Study questions: nanobody edits against a Peptidase A2 domain-containing protein from Bacillota

Target, Peptidase A2 domain-containing protein: MNIHMEDGLPIVSVSLGYKGRILILNNVLLDTGCSNTIFDTDEVEEVGLIIDRKNGRPTRMYGVGGESELCFEQTIRDLEIDNFLLDSFQLQLGITKETYGFNGILGIDFMIKSGLVIDLKEKTAYRK

Starting binder, a nanobody, numbered like the target straight along the chain: EVQLVESGGGLVQAGGSLRLSCVASGITVEDALMAWYRQPPGNERDWVATIFEGRTLYADSVKGRFTVSRDNAKNTLYLQMNSLEPEDTATYYCWDYDNDIWGQGTLVTVSS

Predicted structure:
Amino acid sequence: MNIHMEDGLPIVSVSLGYKGRILILNNVLLDTGCSNTIFDTDEVEEVGLIIDRKNGRPTRMYGVGGESELCFEQTIRDLEIDNFLLDSFQLQLGITKETYGFNGILGIDFMIKSGLVIDLKEKTAYRK
Amino acid sequence: EVQLVESGGGLVQAGGSLRLSCVASGITVEDALMAWYRQPPGNERDWVATIFEGRTLYADSVKGRFTVSRDNAKNTLYLQMNSLEPEDTATYYCWDYDNDIWGQGTLVTVSS
């Protein structure tokens, strides 16, 4: 993926594959300081990533500066992020667009699972 | 001891409105992450809506029709339900995240 620096922050676009649908999600923050990946619920609705009312749960996610954000945590099966298939992934759904101005945050959980290499000089991220 | 007591359920015609109340004791509703759930007859409990620090989330099926709010002076959580449909028929529960405590529930029946 190509990294675009915006106000000193690394921004990417990712493809989301789910249940036979594909969405290109723009304006995603690449954040090694965030433990969990979160997507904006309104932005990912069209690919079928919706709150699982039965098996998910509301929770709090803490951002920079100690502020907390309401989100919904659920296990998603067979999600593809940038062509990497996640058999089972604990995904957060929230209101990141309203709160932070991003359509999502790729966190450490995805980076570790995918083996992501971030090259800040070349402004690219790729899997080994 | 934490207690949550729901009220305001009843029989209503499709297209009608109801307001549910959840009176809390042992917690401060203003500071709490709280939710409404519902259990339709013969089905599992479903999440409906959540409130925390002025932020709200709603299930897609109730967006635009239901509003969660609170009255901090009365230590009470509300669920305003408008444009009710037969599919909204369920026992409604309030829930407190930090203590994992549920109320006893209040039944809402929506007739067609």
């Amino acid at each position: 993926m190509n990294i675009h620096m915006e106000d000193g922050l690394p921004i990417v676009s990712v493809s989301l594959g789910y249940k036979g649908r594909i969405l290109i999600l723009n304006n995603v923050l690449l954040d090694t300081g965030c433990s969990n990946t979160i997507f904006d619920t309104d932005e990912v609705e069209e690919v079928g990533l919706i709150i699982d009312r039965k098996n998910g749960r509301p929770t709090r996610m803490y951002g920079v500066g100690g502020e907390s954000e309401l989100c919904f945590e659920q296990t998603i099966r067979d999600l593809e992020i940038d062509n990497f298939l996640l058999d089972s992934f604990q995904l957060q759904l929230g209101i990141t667009k309203e709160t932070y101005g991003f359509n999502g945050i790729l966190g450490i959980d995805f980076m570790i699972k995918s083996g992501l290499v971030i090259d800040l000089k070349e402004k690219t991220a790729y899997r080994k | 001891e934490v207690q949550l007591v729901e009220s305001g359920g009843g029989l209503v015609q499709a297209g009608g409105s109801l307001r549910l109340s959840c009176v809390a004791s042992g917690i401060t509703v203003e500071d709490a992450l709280m939710a409404w759930y519902r259990q339709p007859p013969g089905n599992e409990r479903d999440w409906v809506a959540t409130i925390f620090e002025g932020r709200t989330l709603y299930a897609d099926s109730v967006k635009g029709r239901f509003t969660v709010s609170r009255d901090n002076a009365k230590n009470t959580l509300y669920l305003q339900m408008n444009s009710l449909e037969p599919e909204d028929t369920a026992t409604y529960y309030c829930w407190d995240y930090d203590n994992d405590i549920w109320g006893q529930g209040t039944l809402v029946t929506v007739s067609s």

No laboratory binding data stand behind these pages; structures and outcomes alike are computed.

1. Characterise the effect of F52->Y/E53->G/R55->K, all in CDR2, on binding to the target.
Result: Binding is predicted to suffer badly, so the starting binder remains the reference. There, F52 lies against the target's R60 and L70, R55 forms a salt bridge with the target's E69 and touches L70 and I95, and E53 has no lasting contact. The edited complex has no reliable modelled placement, so its new contacts are unknown. K55 keeps the positive charge of R55, so charge alone does not explain the drop.

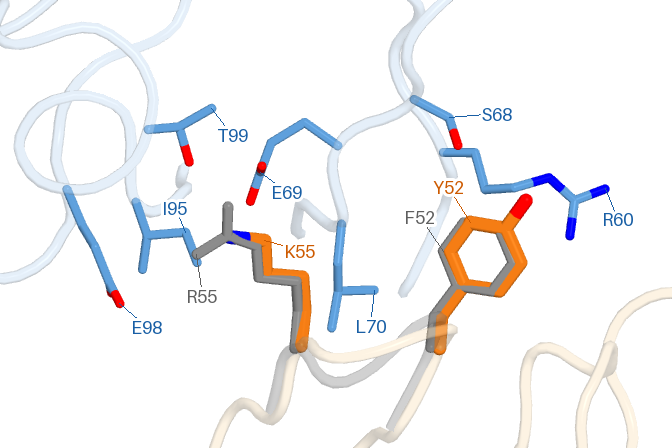
R55->K and F52->Y near target residues R60, E69 and L70, with the old side chains gray, the new ones orange and the target blue; the edited binder is laid onto the earlier pose. Each close-up shows one of several predicted models, with close polar atoms joined by dashes; the text follows the consensus of the predictions, so the two can differ.

2. After T50->S/F52->W/R55->H, again all in CDR2, how well does this binder bind?
Result: Probably far less well than before, and the reference stands. In it, T50 touches the target's P58 and L70, F52 covers R60 and L70, and R55 pairs with E69. The model gives no dependable position for the three replacements. S50 is smaller and less greasy than T50, which may weaken its contact with P58 and L70, but the three edits cannot be separated.

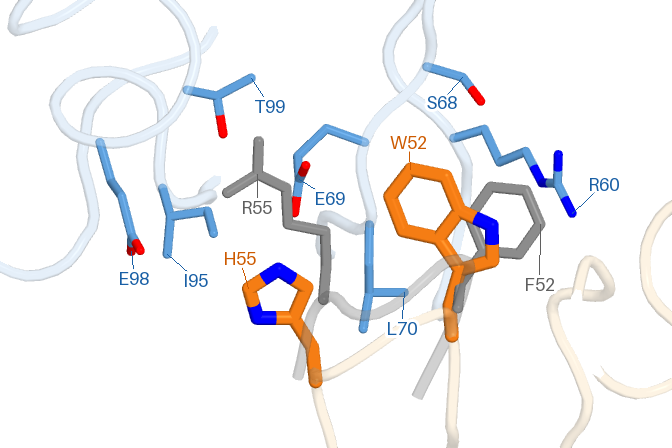
F52->W and R55->H beside target residues R60, E69, L70 and I95.

3. If L33->K/A35->N in CDR1 and L57->F in CDR2 went into the binder, would the complex with the target be more or less stable?
Result: Much less stable, by prediction; the reference is kept. L33 rests on the target's T59, R60 and L70, A35 only grazes P58, and L57 covers L70, C71 and I95. None of the new side chains can be placed with confidence. K33 would bring a positive charge towards the target's R60, also positive, and repulsion there may contribute.

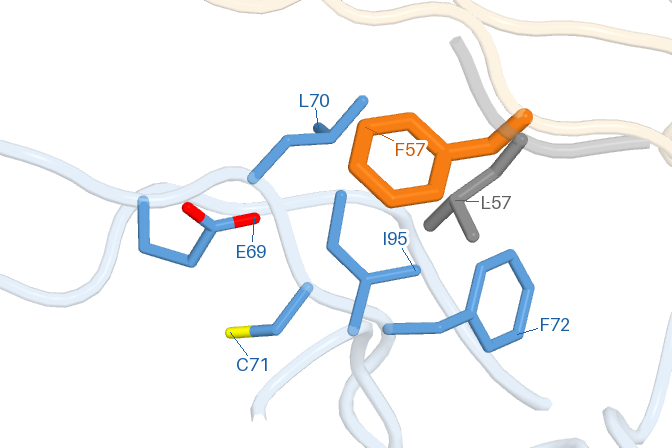
L57->F near target residues L70, C71, F72 and I95, with the edited binder laid onto the earlier pose.

4. Following F52->V/L57->F in CDR2 and Y97->P in CDR3, how does the binder compare with the reference in its binding to the target?
Result: It is expected to bind much worse, and the reference does not change. F52 covers the target's R60 and L70, L57 meets L70, C71 and I95, and Y97 touches R57, T59 and R60 while hydrogen-bonding to T59. The modelled complex is too uncertain to show what replaces these contacts. V52 is smaller and has no aromatic ring, so it probably covers R60 and L70 less well.

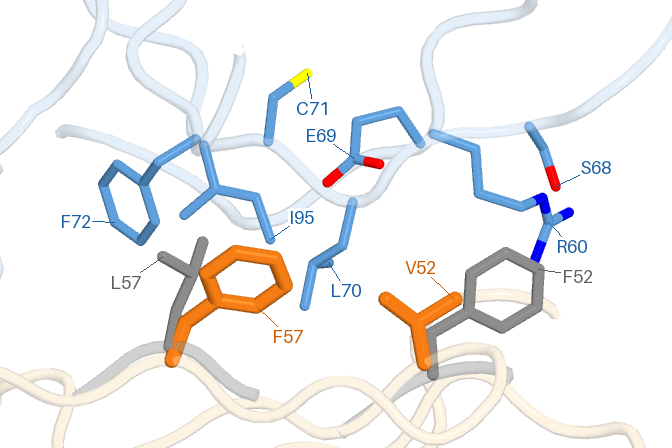
F52->V and L57->F by target residues R60, L70, C71 and I95, with the edited binder laid onto the earlier pose.

5. Would you expect F52->Y/E53->K/L57->M, three neighbours in CDR2, to loosen this binder's hold on the target?
Result: No, the prediction is that they tighten it, and all three are carried into the new reference. Y52 keeps F52's contacts with the target's R60 and L70, adds S68 and E69, and hydrogen-bonds to S68. K53 forms a salt bridge with E67, where E53 had no lasting contact. M57 still covers L70 and C71 but gives up I95. Placing a positive side chain opposite the acidic E67 plausibly helps, though the gain belongs to the set.

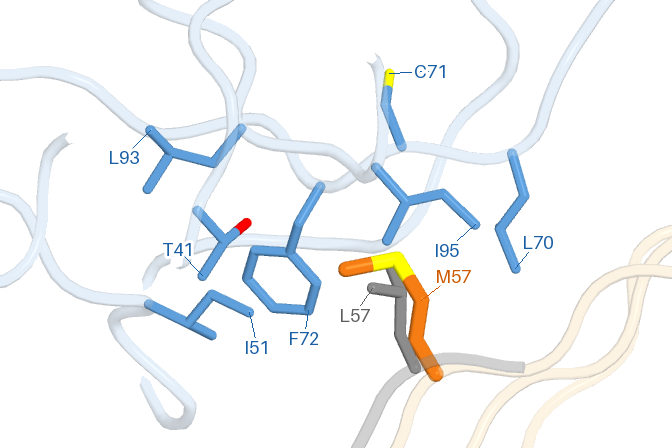
L57->M among target residues I51, L70, C71, F72 and I95.

6. Quick sanity check on L33->Y in CDR1 with T50->N/R55->W in CDR2: gain, loss, or wash?
Result: A large predicted loss; the reference keeps its place. L33 lies on the target's T59, R60 and L70, and T50 on P58 and L70. R55 now pairs with both E69 and E98, touches L70 and I95, and hydrogen-bonds to T99. The edited binder has no trustworthy modelled position. N50 is more polar than T50, perhaps a poorer match for P58 and L70.

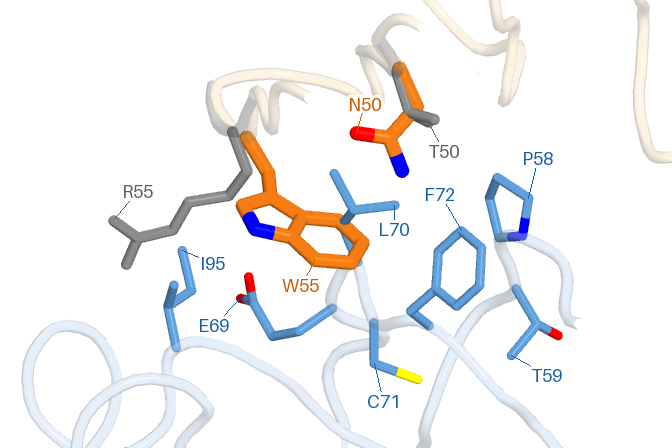
R55->W and T50->N near target residues P58, E69, L70 and I95, with the edited binder laid onto the earlier pose.

7. Characterise the effect of L33->F/A35->E in CDR1 and Y97->R in CDR3 on binding to the target.
Result: Binding is predicted to suffer badly, so the reference is retained. F33 meets the same target residues as L33: T59, R60 and L70. E35, like A35, only brushes P58. Y97 had touched R57, P58, T59 and R60 and hydrogen-bonded to T59; the R97 side chain keeps just a hydrogen bond to the backbone of P58. The binder's D46 also loses its salt bridge with the target's R53. E35 gains no charged partner, a possible cost.

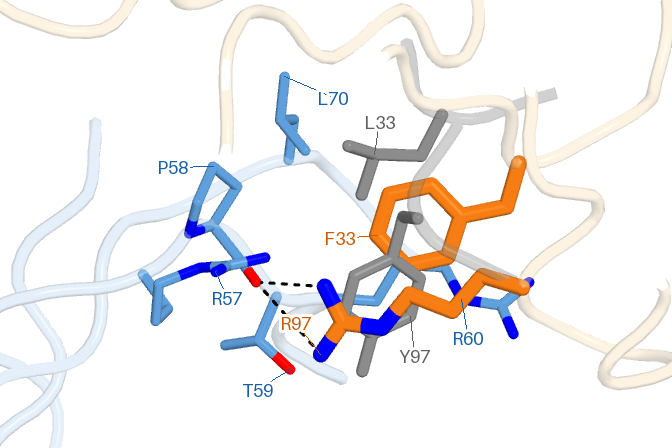
L33->F and Y97->R around target residues R57, P58, T59, R60 and L70.

8. After T50->R/Y52->Q in CDR2 and Y97->K in CDR3, how well does this binder bind?
Result: Probably far less well than before, and none of these edits is kept. T50 touches the target's P58 and L70; Y52 covers R60, S68, E69 and L70 and hydrogen-bonds to S68; Y97 spans R57 to R60. No firm placement emerges for the replacements. R50 would put a charge where a small side chain meets P58 and L70, an unlikely match.

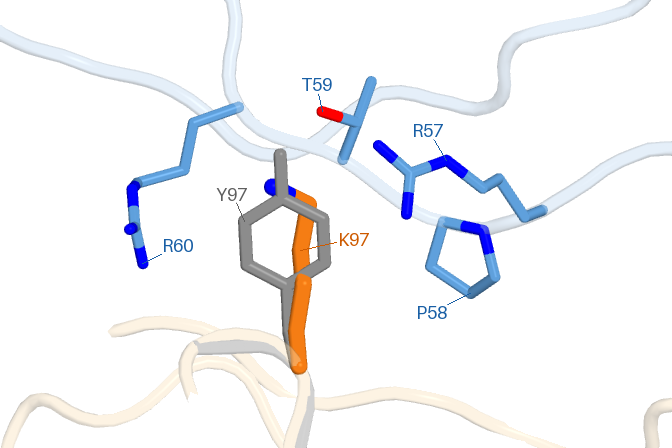
Y97->K beside target residues R57, P58, T59 and R60, with the edited binder laid onto the earlier pose.

9. If Y52->F/K53->R in CDR2 and Y97->D in CDR3 went into the binder, would the complex with the target be more or less stable?
Result: About equally stable, by prediction, so the reference is not replaced. F52 still covers the target's R60, S68 and L70 but loses the hydrogen bond to S68. R53 only skims S68, giving up K53's salt bridge with E67. D97 exchanges Y97's broad contact for salt bridges with R57 and R60. That new pairing of opposite charges may offset what is lost in CDR2.

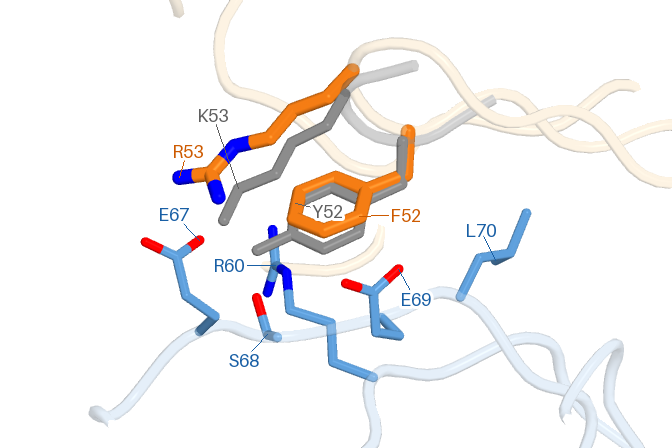
Y52->F and K53->R near target residues R60, E67, S68, E69 and L70.

10. Following L33->F in CDR1 and Y52->N/K53->E in CDR2, how does the binder compare with the reference in its binding to the target?
Result: It is expected to bind much worse, and the reference holds. F33 keeps L33's contacts with the target's T59, R60 and L70 and adds P58. N52, however, retains only L70 from Y52's set, and E53 loses the salt bridge with E67. The binder's W95 and Y97 also come away from P58. N52 lacks the aromatic ring that covered R60, a likely part of the loss.

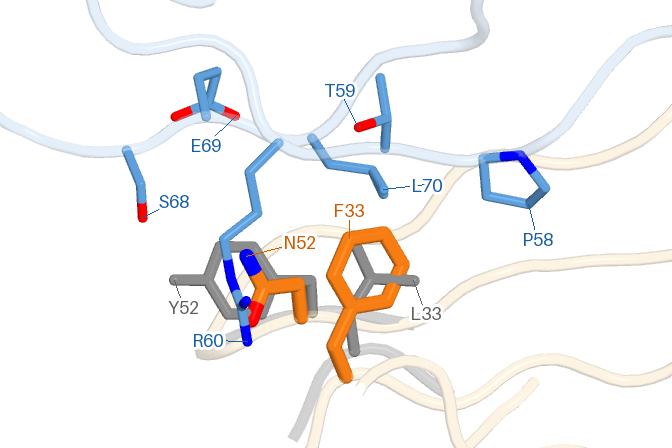
L33->F and Y52->N around target residues P58, T59, R60, S68 and L70.

11. Would you expect Y52->S in CDR2 with Y97->F/D98->F in CDR3 to loosen this binder's hold on the target?
Result: Yes, the prediction is that it loosens greatly, and the reference goes on unchanged. Y52 covers the target's R60, S68, E69 and L70, Y97 hydrogen-bonds to T59, and D98 forms a salt bridge with R60. The new contacts cannot be read, because the modelled placement is unreliable. F98 has no negative charge to offer R60, which probably hurts.

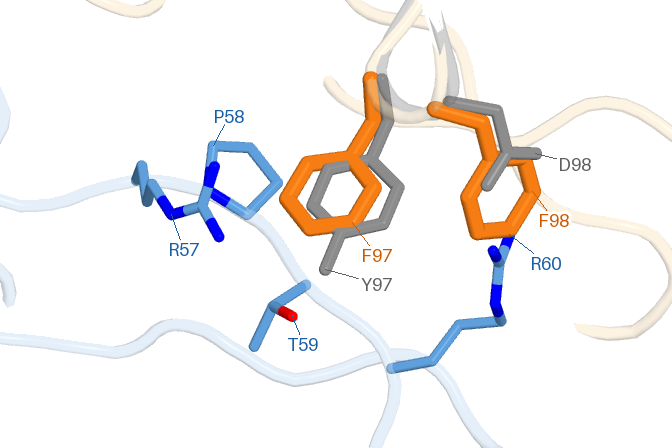
Y97->F and D98->F by target residues R57, P58, T59 and R60, with the edited binder laid onto the earlier pose.

12. Quick sanity check on T50->R/Y52->K/A59->L, all in CDR2: gain, loss, or wash?
Result: A large predicted loss, leaving the reference as it was. The binder now sits differently on the target. R50 forms salt bridges with the target's D42 and E45, and K52 with D42 and E98, in place of T50's contact with P58 and L70 and Y52's cover over R60 and S68. L59 finds no lasting partner, whereas A59 touched R53. The target's acidic residues may draw the two new positive side chains into this less favorable arrangement.

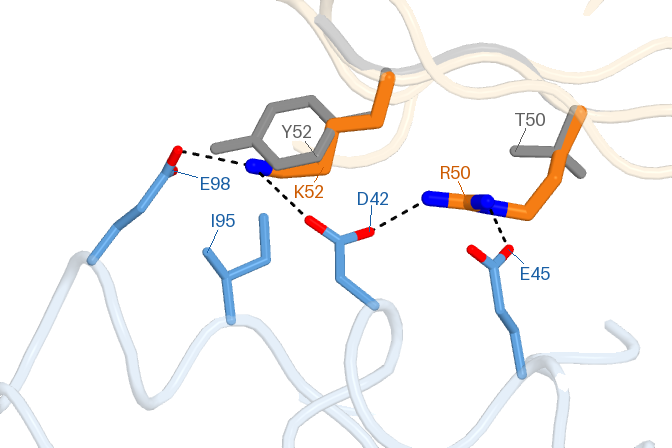
Y52->K and T50->R near target residues D42, E45, I95 and E98, with the old binder laid onto the new pose.

13. Characterise the effect of L33->E in CDR1 and T50->V/R55->H in CDR2 on binding to the target.
Result: Binding is predicted to suffer badly; the reference survives. L33 lies on the target's T59, R60 and L70, T50 on P58 and L70, and R55 pairs with E69 and E98. The model cannot settle where the edited side chains go. E33 swaps a greasy side chain for a charged one beside L70, a plausible weakness, but not one isolated here.

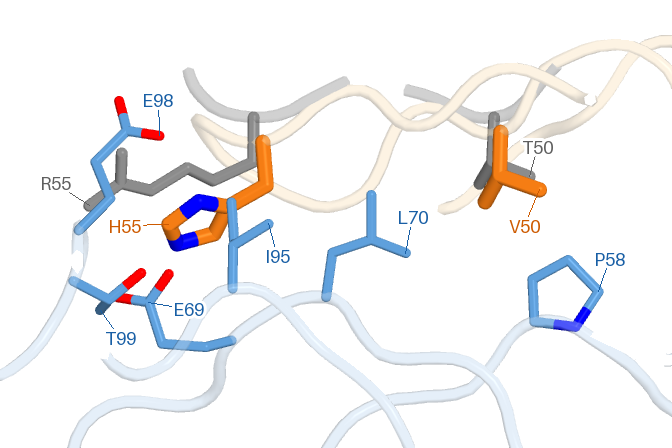
R55->H and T50->V near target residues P58, E69, L70 and E98, with the edited binder laid onto the earlier pose.

14. After T50->F/Y52->F/M57->L, all in CDR2, how well does this binder bind?
Result: Probably far less well than before, so the reference remains. T50 touches the target's P58 and L70, Y52 covers R60, S68, E69 and L70, and M57 meets L70 and C71. What the replacements touch is unknown, since their modelled position is doubtful. F50 is much larger than T50 and may not fit the space against P58 and L70.

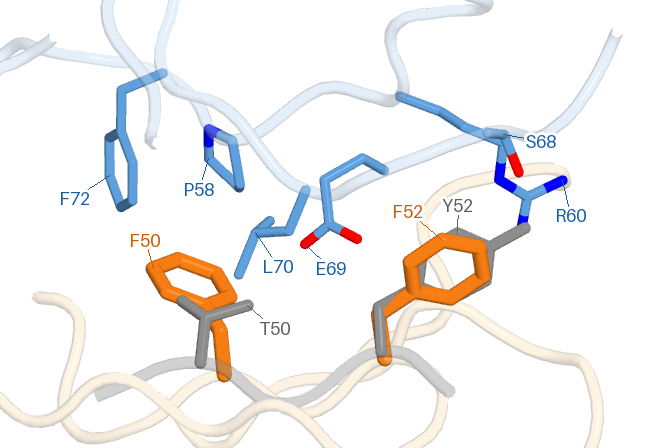
Y52->F and T50->F around target residues P58, R60, S68, L70 and F72.

15. If Y52->F/R55->H/M57->L, again in CDR2, went into the binder, would the complex with the target be more or less stable?
Result: Much less stable, by prediction, and the reference is not displaced. F52 still covers the target's R60, S68, E69 and L70, without the hydrogen bond to S68. H55 keeps a hydrogen bond to E69 and contact with I95, but loses E98, L70 and T99. L57 touches I51 and L70 rather than L70 and C71. So many contacts survive that they do not explain the size of the drop.

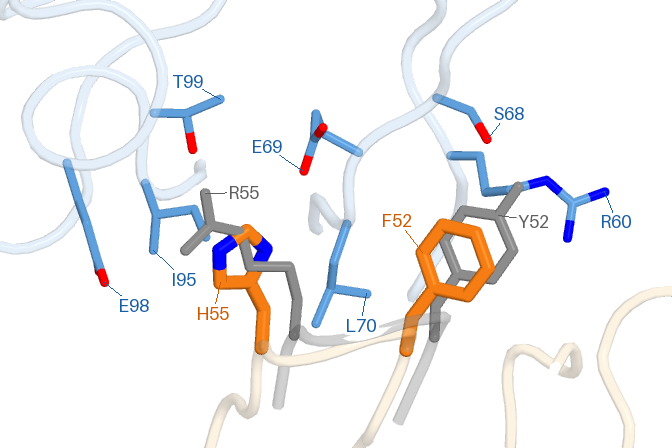
R55->H and Y52->F near target residues R60, S68, E69, I95 and E98.

16. Following L33->F in CDR1, Y52->F in CDR2 and D98->N in CDR3, how does the binder compare with the reference in its binding to the target?
Result: It is expected to bind much worse, and the reference is untouched. L33 lies on the target's T59, R60 and L70, Y52 hydrogen-bonds to S68, and D98 holds R60 through a salt bridge. The new complex is modelled too loosely to list contacts. N98 is close in size to D98 but uncharged, so losing the attraction to R60 is a reasonable suspect.

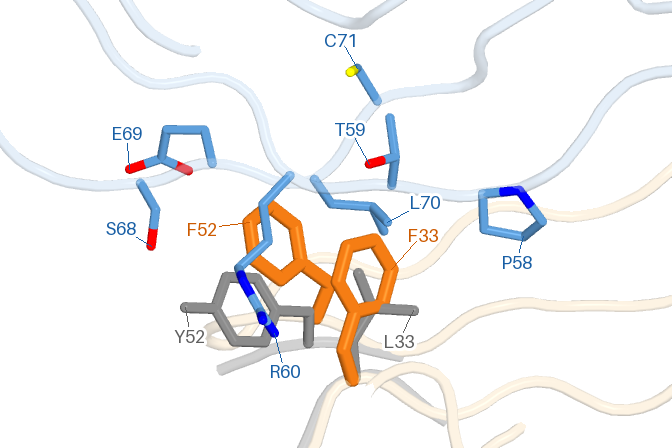
Y52->F and L33->F around target residues T59, R60, S68 and L70, with the edited binder laid onto the earlier pose.

17. Would you expect L33->Y in CDR1, Y52->Q in CDR2 and W95->F in CDR3 to loosen this binder's hold on the target?
Result: Yes, the prediction is that it loosens greatly, and the reference carries on. L33 covers the target's T59, R60 and L70, Y52 reaches R60, S68, E69 and L70, and W95 rests on P58. The edited side chains have no credible modelled positions. Q52 has no aromatic ring to cover R60 and L70, which may contribute.

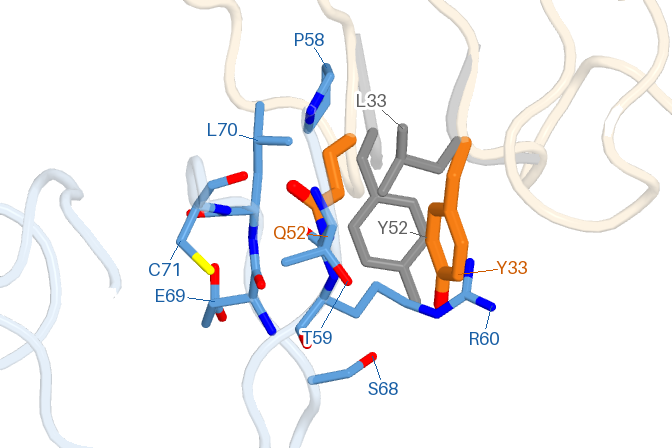
Y52->Q and L33->Y near target residues T59, R60, S68 and L70, with the edited binder laid onto the earlier pose.

18. Quick sanity check on A32->S in CDR1, R55->G in CDR2 and Y97->K in CDR3: gain, loss, or wash?
Result: A predicted gain, and all three edits join the new reference. S32 lightly meets the target's R60, where A32 had no lasting contact. G55 gives up R55's salt bridges with E69 and E98 and only skims L70. K97 keeps T59 but loses Y97's hydrogen bond and its contacts with R57, P58 and R60. The binder's L33 gains P58. On balance contacts are lost, so they do not explain the improvement.

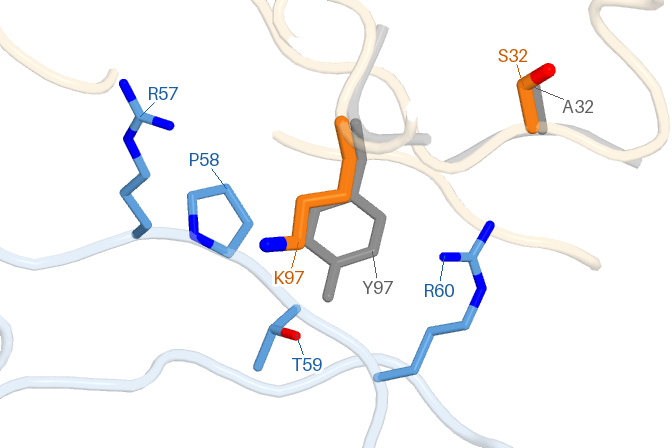
Y97->K and A32->S beside target residues R57, P58, T59 and R60.

19. Characterise the effect of M34->L in CDR1 and K53->E/M57->L in CDR2 on binding to the target.
Result: Binding is predicted to suffer, plainly though not drastically, and the reference stays. In it, the K53 side chain hydrogen-bonds to the backbone of the target's S68; E53 has no lasting contact. L57 covers L70 and C71 just as M57 did, and position 34 touches nothing steadily in either form. The binder's S61 gains a hydrogen bond to R53. E53 also brings a negative charge near the acidic E67 and E69, a possible penalty.

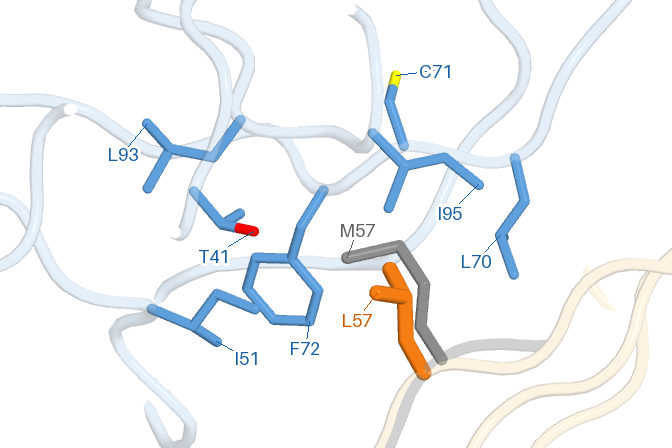
M57->L among target residues I51, L70, C71, F72 and I95.

The overall best is the reference formed in design 18, predicted to bind far better than the starting binder. It carries A32->S, F52->Y, E53->K, R55->G, L57->M and Y97->K.

Best binder: EVQLVESGGGLVQAGGSLRLSCVASGITVEDSLMAWYRQPPGNERDWVATIYKGGTMYADSVKGRFTVSRDNAKNTLYLQMNSLEPEDTATYYCWDKDNDIWGQGTLVTVSS

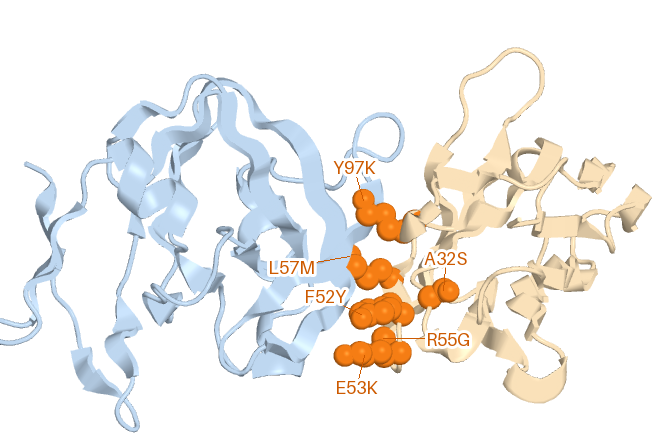
The whole complex, with the target pale blue, the binder pale orange and the side chains that differ from the start shown as orange spheres.

What this target wants from a binder

The predictions favor a greasy centre with matched charges around it. Keep L at 33, against the target's P58, T59, R60 and L70; every design with K, E, Y or F there fell, even when F kept the same contacts. Keep the small T at 50, on P58 and L70, since S, N, V, F and R all appeared in losing designs. At 52, favor Y, which covers R60 and L70 and hydrogen-bonds to S68. F held level in one combination, while designs with W, V, N, Q, S or K fell. At 57, M or L can cover L70 and C71, with M in the best design; both designs with F lost.

For charge, D98 opposite the target's R60 looks worth keeping, as F and N came with large losses. D46 pairs with R53 and D100 with R57, though neither was varied. K53 suits the stretch around E67 and S68, and returning to E accompanied losses. W95 on P58 also merits keeping, on the evidence of one losing design with F.

Two positions call for caution. At 55, K, H and W came with losses, yet G came with a gain despite giving up salt bridges. At 97, K appeared in both a losing and a winning design, and D held level, so the surrounding edits matter. Avoid placing positive charge at 50 or 52, where it accompanied a shifted binding position. Nearly all these edits came in groups, so each lesson is a lead to test singly, not a settled rule.